Antibody Recognition of a Chloroflexota Phosphoribosyltransferase Domain-Containing Protein

The target is a phosphoribosyltransferase domain-containing protein from Chloroflexota.

Target sequence (residues cited without a prefix): MCSGCRVERPRFYALRAWAVFDEPVQSALHKLKYRRDISMGEAIASQMIPFVKNLNWQIDLVIPIPLSKPRLKERGYNQVAMIAKPLAMALGLQYAPHELARQKATRTQVGLSRVDRRANVRGAFCAGSGVKDRSVLIMDDVSTTGSTLSAGAEALYSAGARQVYALTVARALPHHDLRQV

Starting antibody Fv (H: for heavy chain, L: for light, each numbered sequentially): VH: DVQLQESGPSLVKPSQTLSLTCSVTGDSLKYEAYSWIRKFPGNRLEYMGYVNGYGNTKYNPSLKSRISITRDTSKNQYYLDLNSVTTEDTATYYCANGRFKYWGQGTLVTVSA VL: DIVLTQSPATLSVTPGNSVSLSCRASQSVGNFLHWYQQKSHESPRLLIKYASTLESGIPSRFSGSGSGTDFTLSINSVETEDFGMYFCQQYNAFPSTFGGGTKLEIK

Backbone model:
């Protein structure tokens, strides 16, 4: 734990963003998300190769943050996966998208207490046994507060991951206008 | 402009080690993974394994006890060693990058007594 | 290992006609499938990446479709330079695997 990691530790070992959410990255992510320009994912991944390599993280698995079912239905694909897979192939890292999934909403969630409902965000993901004793890179396209990545990291650690690193294509600044993140 | 070129012997005797070099120009081995693939007579392709920019390797389980892939980043070359070859290892050997966009021209290696 | 089955093994076509080549995976590979052309004495040439994305410099008469387990390479108005071997490759799971190939030959 570094000196800047006070008493409240992040759920991941480290978080890095390749870019600030601004042009040309903003336009590229927009095309990937909303114009079905899937080839843009490989273009972004290609630009990220030296950045990720120079982080010198010991990574066993690359896992994209899974989309929620409404987002997946709306978009038809996981845009993060379209970046993460080419990046993993280029760096020669194992790609394991199915080791992290969003938990289903069920009738049993309707019966949750008010306390359990407030904690529901922290239980948003489940991780597979394939992460046990592995160092994992989780990826997302834009970071705002990091809460999604923290929830994903919690699930991965609960399944026995050795270390969890987080990487985003872009980071939003507090004043930045995030369109459809 | 990225180019890959295989080099090494075209004839190897059974039980010996097949050793090949891939020379890479226009890109650095420090960043991307690089792979070996072979094509047998009859057009069957087999992915053999990679070495990545971290120096880590991963091998097809069918070859794991016989294969070694190494690199020399100062020469921008990576290498294949395949131990204890048999005539069934006769194939054209290719080097390629981790995204399989760039391939060498291939080198035919015949294993015979 | 994920098995890729290509059909037909050989396809005879008159230049100017269109063809479709099939690749079927033993389990889902999502969109992580490449298509290659390989002519005699040449290295594989990447045509289509991610099932449907045309590689830079490849003529637009080539196209790819499908996802999951069933994939198709289409060649619209075959030209004499298109004859050769065509392979599919999955890279969803390690080890990456290749189909057995389809030979495209002149009728």
């Amino acid at each position: 734990m570094c000196s800047g990691c006070r008493v409240e530790r992040p759920r991941f070992y480290a978080l890095r963003a390749w870019a600030v959410f601004d042009e040309p990255v903003q336009s590229a992510l927009h095309k990937l998300k909303y114009r079905r320009d899937i080839s843009m994912g490989e273009a972004i991944a290609s630009q990220m190769i030296p950045f990720v390599k120079n982080l010198n993280w010991q990574i066993d698995l690359v896992i994209p943050i899974p989309l929620s079912k409404p987002r997946l239905k709306e978009r038809g694909y996981n845009q993060v996966a379209m970046i993460a897979k080419p990046l993993a192939m280029a760096l020669g890292l194992q790609y394991a998208p199915h080791e992290l999934a969003r938990q289903k909403a069920t009738r049993t969630q309707v019966g949750l207490s008010r306390v359990d409902r407030r904690a529901n965000v922290r239980g948003a993901f489940c991780a597979g046994s394939g992460v046990k004793d592995r160092s994992v890179l989780i990826m997302d396209d834009v970071s705002t507060t990091g809460s999604t990545l923290s929830a994903g990291a919690e699930a991965l650690y609960s399944a026995g991951a050795r270390q969890v690193y987080a990487l985003t294509v872009a980071r939003a600044l507090p004043h930045h206008d995030l369109r459809q993140v | 402009d990225v180019q890959l070129q295989e080099s090494g012997p075209s004839l190897v005797k059974p039980s010996q080690t097949l050793s090949l070099t891939c020379s890479v120009t226009g890109d650095s081995l420090k960043y991307e993974a690089y792979s070996w693939i072979r094509k047998f007579p009859g057009n069957r392709l087999e992915y053999m394994g990679y070495v990545n920019g971290y120096g880590n390797t991963k091998y097809n389980p069918s070859l794991k006890s016989r294969i070694s892939i190494t690199r020399d980043t100062s020469k921008n070359q990576y290498y294949l060693d395949l131990n204890s070859v048999t005539t069934e290892d006769t194939a054209t050997y290719y080097c390629a990058n981790g995204r399989f966009k760039y391939w060498g021209q291939g080198t035919l290696v015949t294993v015979s007594a | 290992d994920i098995v890729l089955t290509q059909s037909p093994a050989t396809l005879s076509v008159t230049p100017g006609n269109s063809v479709s080549l099939s690749c079927r995976a033993s389990q889902s590979v999502g969109n992580f499938l490449h298509w290659y052309q390989q002519k005699s004495h040449e290295s594989p040439r990447l045509l289509i990446k991610y099932a449907s994305t045309l590689e830079s410099g490849i003529p637009s008469r080539f196209s790819g479709s499908g996802s999951g387990t069933d994939f198709t390479l289409s060649i619209n108005s075959v030209e004499t330079e298109d004859f050769g071997m065509y392979f599919c490759q999955q890279y969803n799971a390690f080890p990456s695997t290749f189909g057995g190939g389809t030979k495209l030959e002149i009728k």

All structures here are modelled, and every effect comes from comparing predicted interfaces rather than from measurement.

1. The combination of H:G98W, H:R99A and L:Y91K is predicted to be strongly deleterious relative to the starting Fv, which remains the working design. H:R99 originally forms a salt bridge with target residue E42, and L:Y91 rests against K85 and M89. The mutant cannot be placed reliably. Alanine gives up the charge pair, lysine may repel K85, and tryptophan may overfill the space near M89.

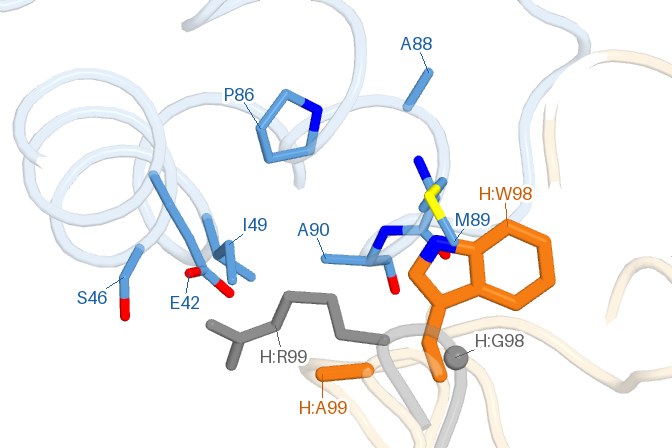
H:R99A and H:G98W overlaid on the earlier pose near E42, M89 and A90, with old side chains gray, new ones orange and target residues blue. Only one of the repeated predictions is pictured each time, with dashes for its possible hydrogen bonds; some don't hold up in repeat predictions, and the text doesn't count them.

2. With H:Y50N, H:N52F and H:R99V, the Fv is a far poorer predicted binder. In the working design, H:Y50 and H:N52 hydrogen-bond to the backbone of G92. No dependable complex emerges for the mutant. Asparagine may be too short to replace tyrosine, phenylalanine has no side-chain donor, and valine cannot pair with E42.

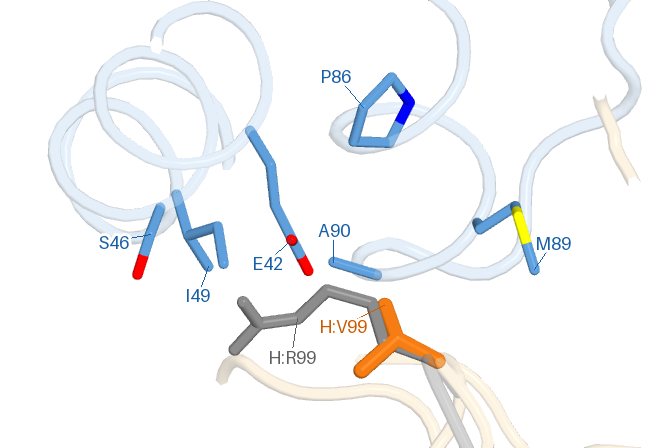
H:R99V overlaid on the earlier pose near E42, S46 and A90.

3. H:E32G, H:R99E and L:F32Y together are predicted to be highly deleterious. H:E32 originally touches I49 and A90, while L:F32 lies against M82, K85 and Y95. The mutant's orientation is uncertain. Charge reversal at H:99 is a plausible cause, since it would turn attraction to E42 into repulsion, but its effect is not isolated.

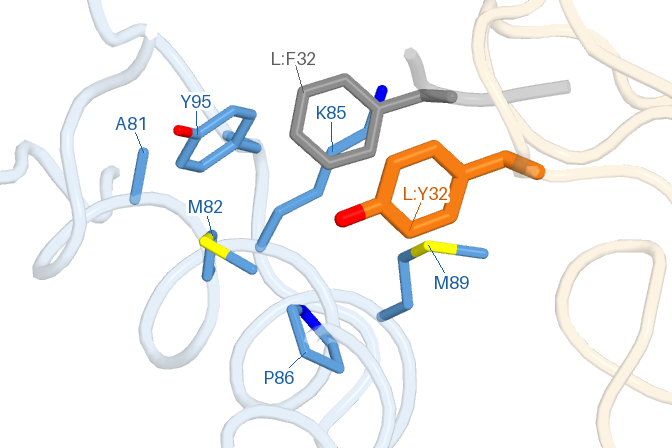
L:F32Y beside M82, K85 and Y95.

4. The mutant bearing H:E32I, H:Y54E and L:T53L is a much poorer predicted binder. Beforehand, H:E32 meets I49 and A90, H:Y54 covers K53 and L93, and L:T53 touches S39. The new contacts cannot be assigned. Putting a carboxylate in place of the ring beside nonpolar L93 may be costly, as may putting leucine beside polar S39.

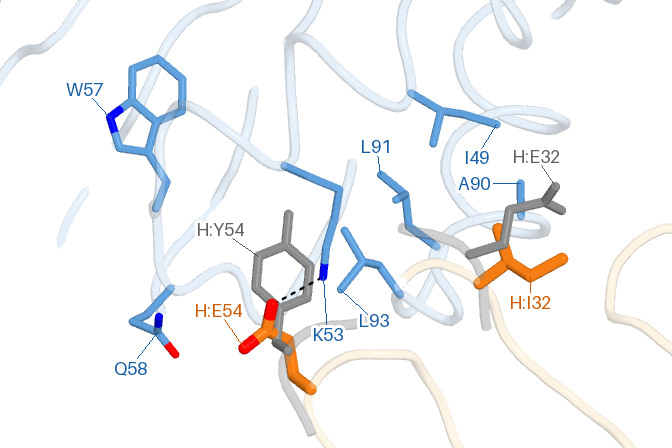
H:Y54E and H:E32I with I49, K53, A90 and L93.

5. Combining H:G53A, H:Y54F and H:R99S is predicted to be strongly deleterious. H:A53 fits against K53 and L91, which glycine only grazes, and makes a main-chain hydrogen bond with L91. H:F54 keeps the tyrosine's contacts with K53 and L93. H:S99, however, loses both the E42 salt bridge and the A90 contact and scarcely reaches M89, making it the likeliest liability.

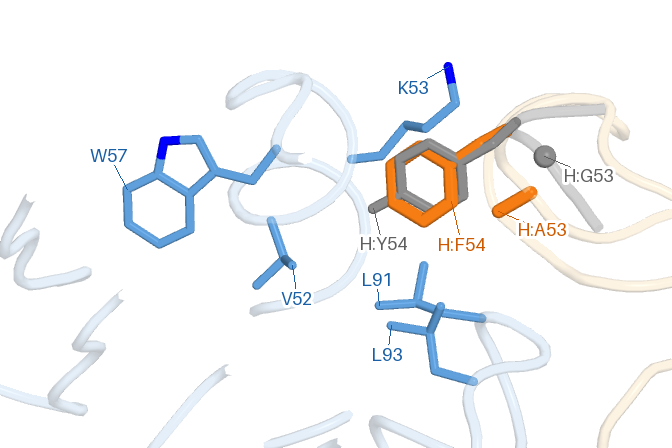
H:Y54F and H:G53A beside K53, L91 and L93.

6. When H:G53A and H:Y54F are joined by H:F100L, the result is predicted to be neutral, and none is kept. H:A53 and H:F54 sit as in mutant 5. Leucine loses the phenylalanine's hold on M89, but H:R99 gains contact there and may compensate. The contrast with mutant 5 supports the inference that losing the arginine causes that decline.

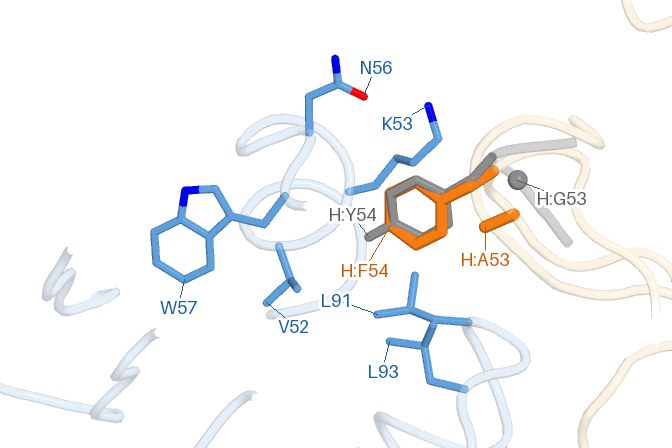
H:Y54F and H:G53A with K53, W57, L91 and L93.

7. L:K49H alone yields a far poorer predicted binder. Although it belongs to the framework, L:K49 lies against E42 and forms a salt bridge with it. Histidine is shorter and mostly uncharged at neutral pH, so it probably cannot sustain that pairing, and the mutant has no well-defined binding mode.

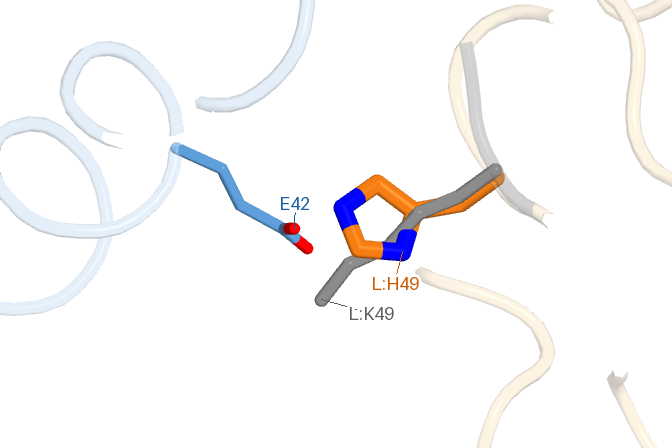
L:K49H overlaid on the earlier pose beside E42.

8. The set H:N52F, H:Y54Q and L:K49H is predicted to be severely deleterious. It removes a hydrogen-bond donor to G92, the ring against K53 and L93, and the lysine paired with E42, leaving no credible docking. Because L:K49H is so damaging by itself, little can be concluded about its companions.

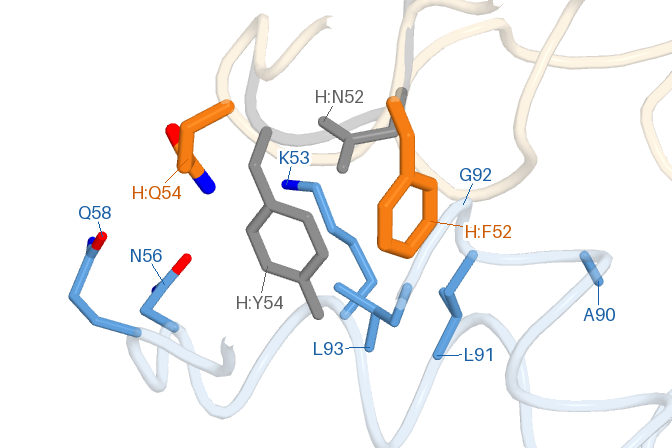
H:N52F and H:Y54Q overlaid on the earlier pose near K53, G92 and L93.

9. H:Y54F, H:R99S and L:Y91F make a much poorer predicted binder. Its placement is unresolved. Both aromatic substitutions preserve the rings that originally meet K53 and L93 (H:54) and K85 and M89 (L:91). Suspicion therefore falls on serine at H:99, which lacks the reach and charge of arginine and is shared with mutant 5.

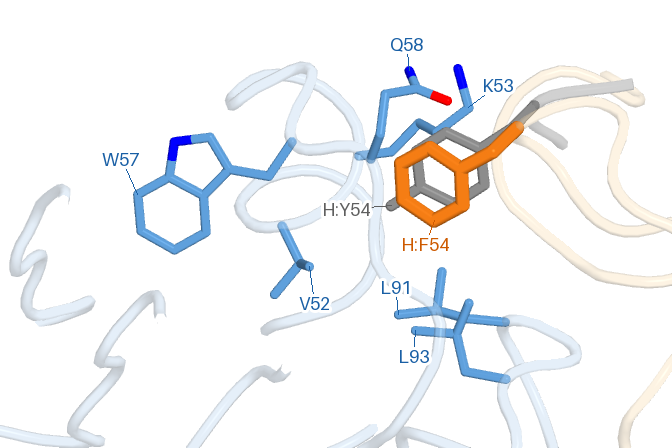
H:Y54F near K53, W57 and L93.

10. H:K58T is predicted to be neutral and is not retained. The lysine only brushes Q94, and threonine makes no lasting contact with the target, so this peripheral position seems to contribute little. H:R99 again picks up M89, without an evident overall gain.

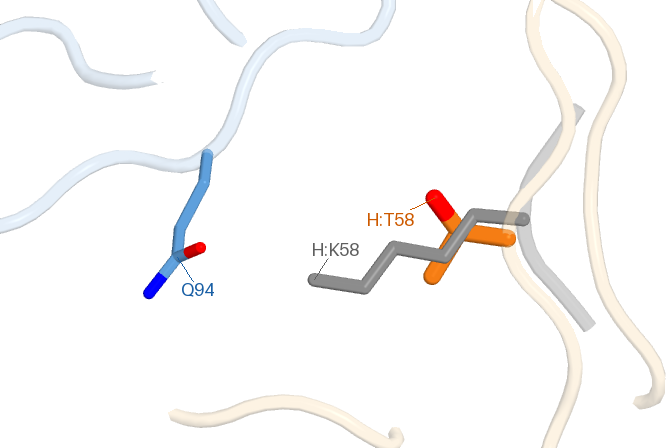
H:K58T next to Q94.

11. The single substitution H:N52E is predicted to be strongly deleterious. The asparagine sits against G92 and hydrogen-bonds to its backbone, whereas the mutant finds no reliable fit. Glutamate is longer, charged and unable to donate a side-chain hydrogen bond, which probably makes it a poor partner for a backbone carbonyl.

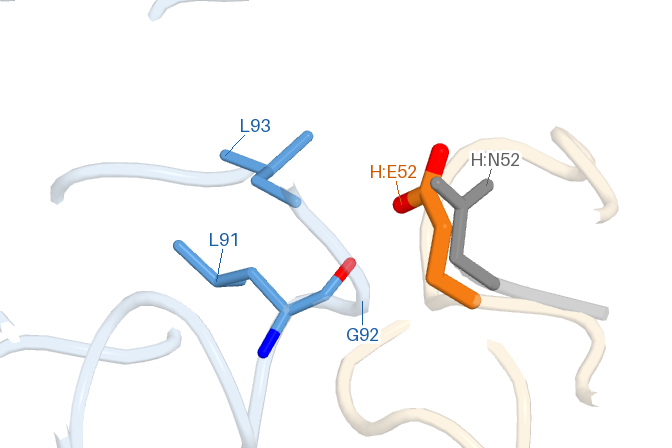
H:N52E overlaid on the earlier pose near L91, G92 and L93.

12. H:N56R is predicted to be beneficial, and this mutant becomes the working design. The asparagine, in CDR-H2, has no persistent partner. Arginine reaches a target loop, forming a salt bridge with D60 and a hydrogen bond to the backbone of I59. H:R99 also gains contact with M89, but it does so in neutral mutants too, so the improvement more likely comes from extending the interface to D60.

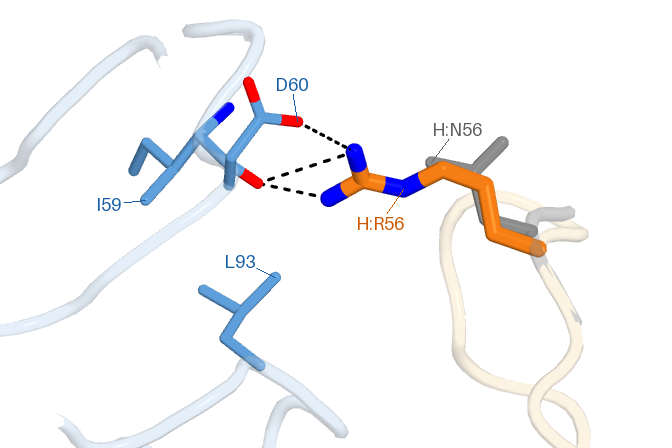
H:N56R with I59, D60 and L93.

13. Adding H:G53A, L:F32Y and L:Y91F gives a better predicted binder, and all three join H:N56R in the working design. H:G53, which by now has a backbone hydrogen bond to K53, gives way to an alanine that nestles against K53 and L91 and bonds to the L91 main chain. L:Y32 keeps K85 and Y95 but loses M82. L:F91 retains the packing against K85 and M89 and the backbone hydrogen bond to K85, suggesting that the hydroxyl is dispensable. Elsewhere, L:T53 gains contact with I38. The closer fit at H:53 may help, but no substitution can be credited alone, and H:G53A also occurs in neutral mutant 6.

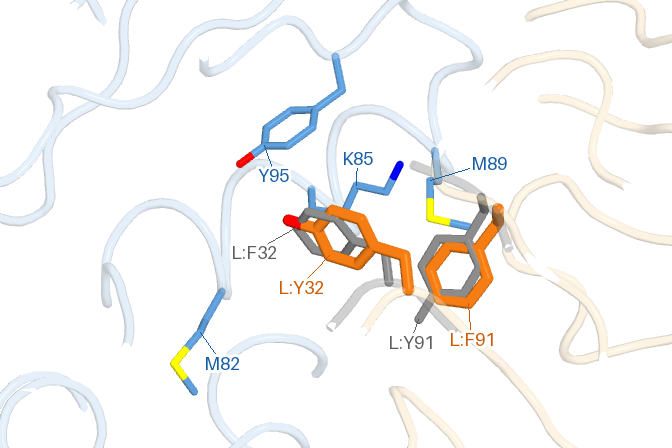
L:F32Y and L:Y91F with M82, K85, M89 and Y95.

14. H:G98I is predicted to be deleterious and is discarded. Glycine in this CDR-H3 position only skims M89, while isoleucine presses against A90, and H:Y31 gains contact with I49. In exchange, H:Y50 loses its hydrogen bond to G92, L:Y32 parts from Y95, and L:Y50 leaves E42. The branched side chain appears to shift both antibody chains on the target, at a cost exceeding the local gain.

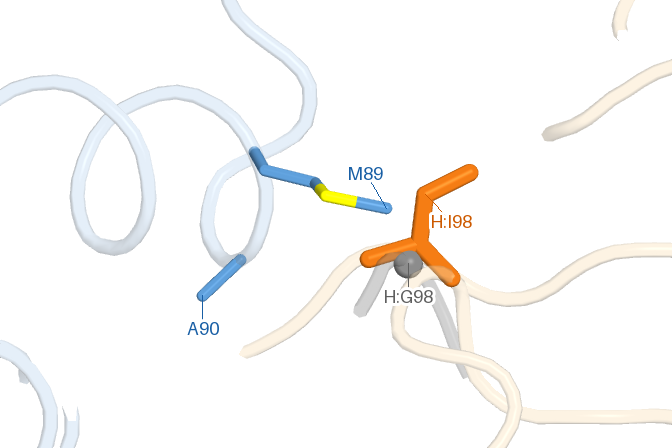
H:G98I beside M89 and A90.

15. For H:E32G the predicted effect is neutral, so the working design stands. Glutamate leans on I49, whereas glycine makes only glancing contact with A90. Meanwhile H:R99 meets P86 and L:K49 hydrogen-bonds to S39. Either these gains offset the loss or the glutamate, which has no salt bridge to the target, contributes little.

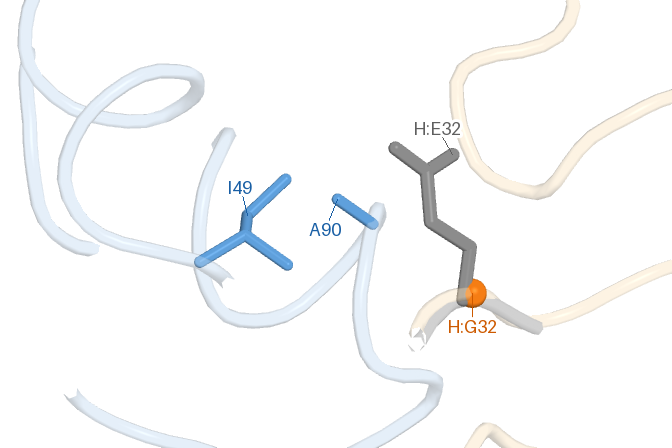
H:E32G near I49 and A90.

The best design is mutant 13, which carries H:G53A, H:N56R, L:F32Y and L:Y91F and is a far better predicted binder than the starting Fv.

Final sequence: VH: DVQLQESGPSLVKPSQTLSLTCSVTGDSLKYEAYSWIRKFPGNRLEYMGYVNAYGRTKYNPSLKSRISITRDTSKNQYYLDLNSVTTEDTATYYCANGRFKYWGQGTLVTVSA VL: DIVLTQSPATLSVTPGNSVSLSCRASQSVGNYLHWYQQKSHESPRLLIKYASTLESGIPSRFSGSGSGTDFTLSINSVETEDFGMYFCQQFNAFPSTFGGGTKLEIK

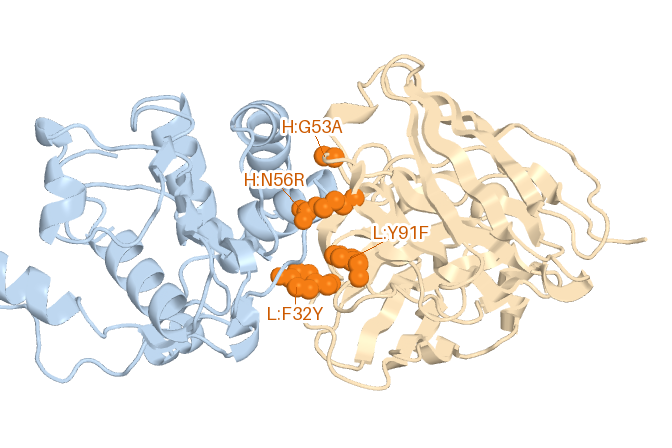
The final complex, with the target pale blue, the binder pale orange and side chains that differ from the start as orange spheres.

On this target, the predictions favor long, positively charged side chains near the acidic residues: lysine at L:49 for E42 and arginine at H:56 for D60. They also favor arginine at H:99, since every mutant lacking it fares much worse, although each carries other substitutions. In the final model it hydrogen-bonds to S46 and lies against M89 and A90 instead of pairing with E42, so its reach may matter as well as its charge.

Along the target backbone from A90 to G92, the preferred model uses main-chain hydrogen bonds from H:A33 and H:A53 and neutral polar side chains at H:Y50 and H:N52. Aromatic rings supply much of the surrounding packing: H:31 and H:54 around K53, L:32 and L:91 around K85, and L:50 against I38 and E42. Tyrosine and phenylalanine both appear acceptable at H:54, L:32 and L:91, and there is some latitude at H:32, H:58 and H:100.

The predictions argue against shortening or neutralizing L:K49 or H:R99, placing an acid at H:52, and adding bulk at H:98, where glycine seems to let the rest of the interface close.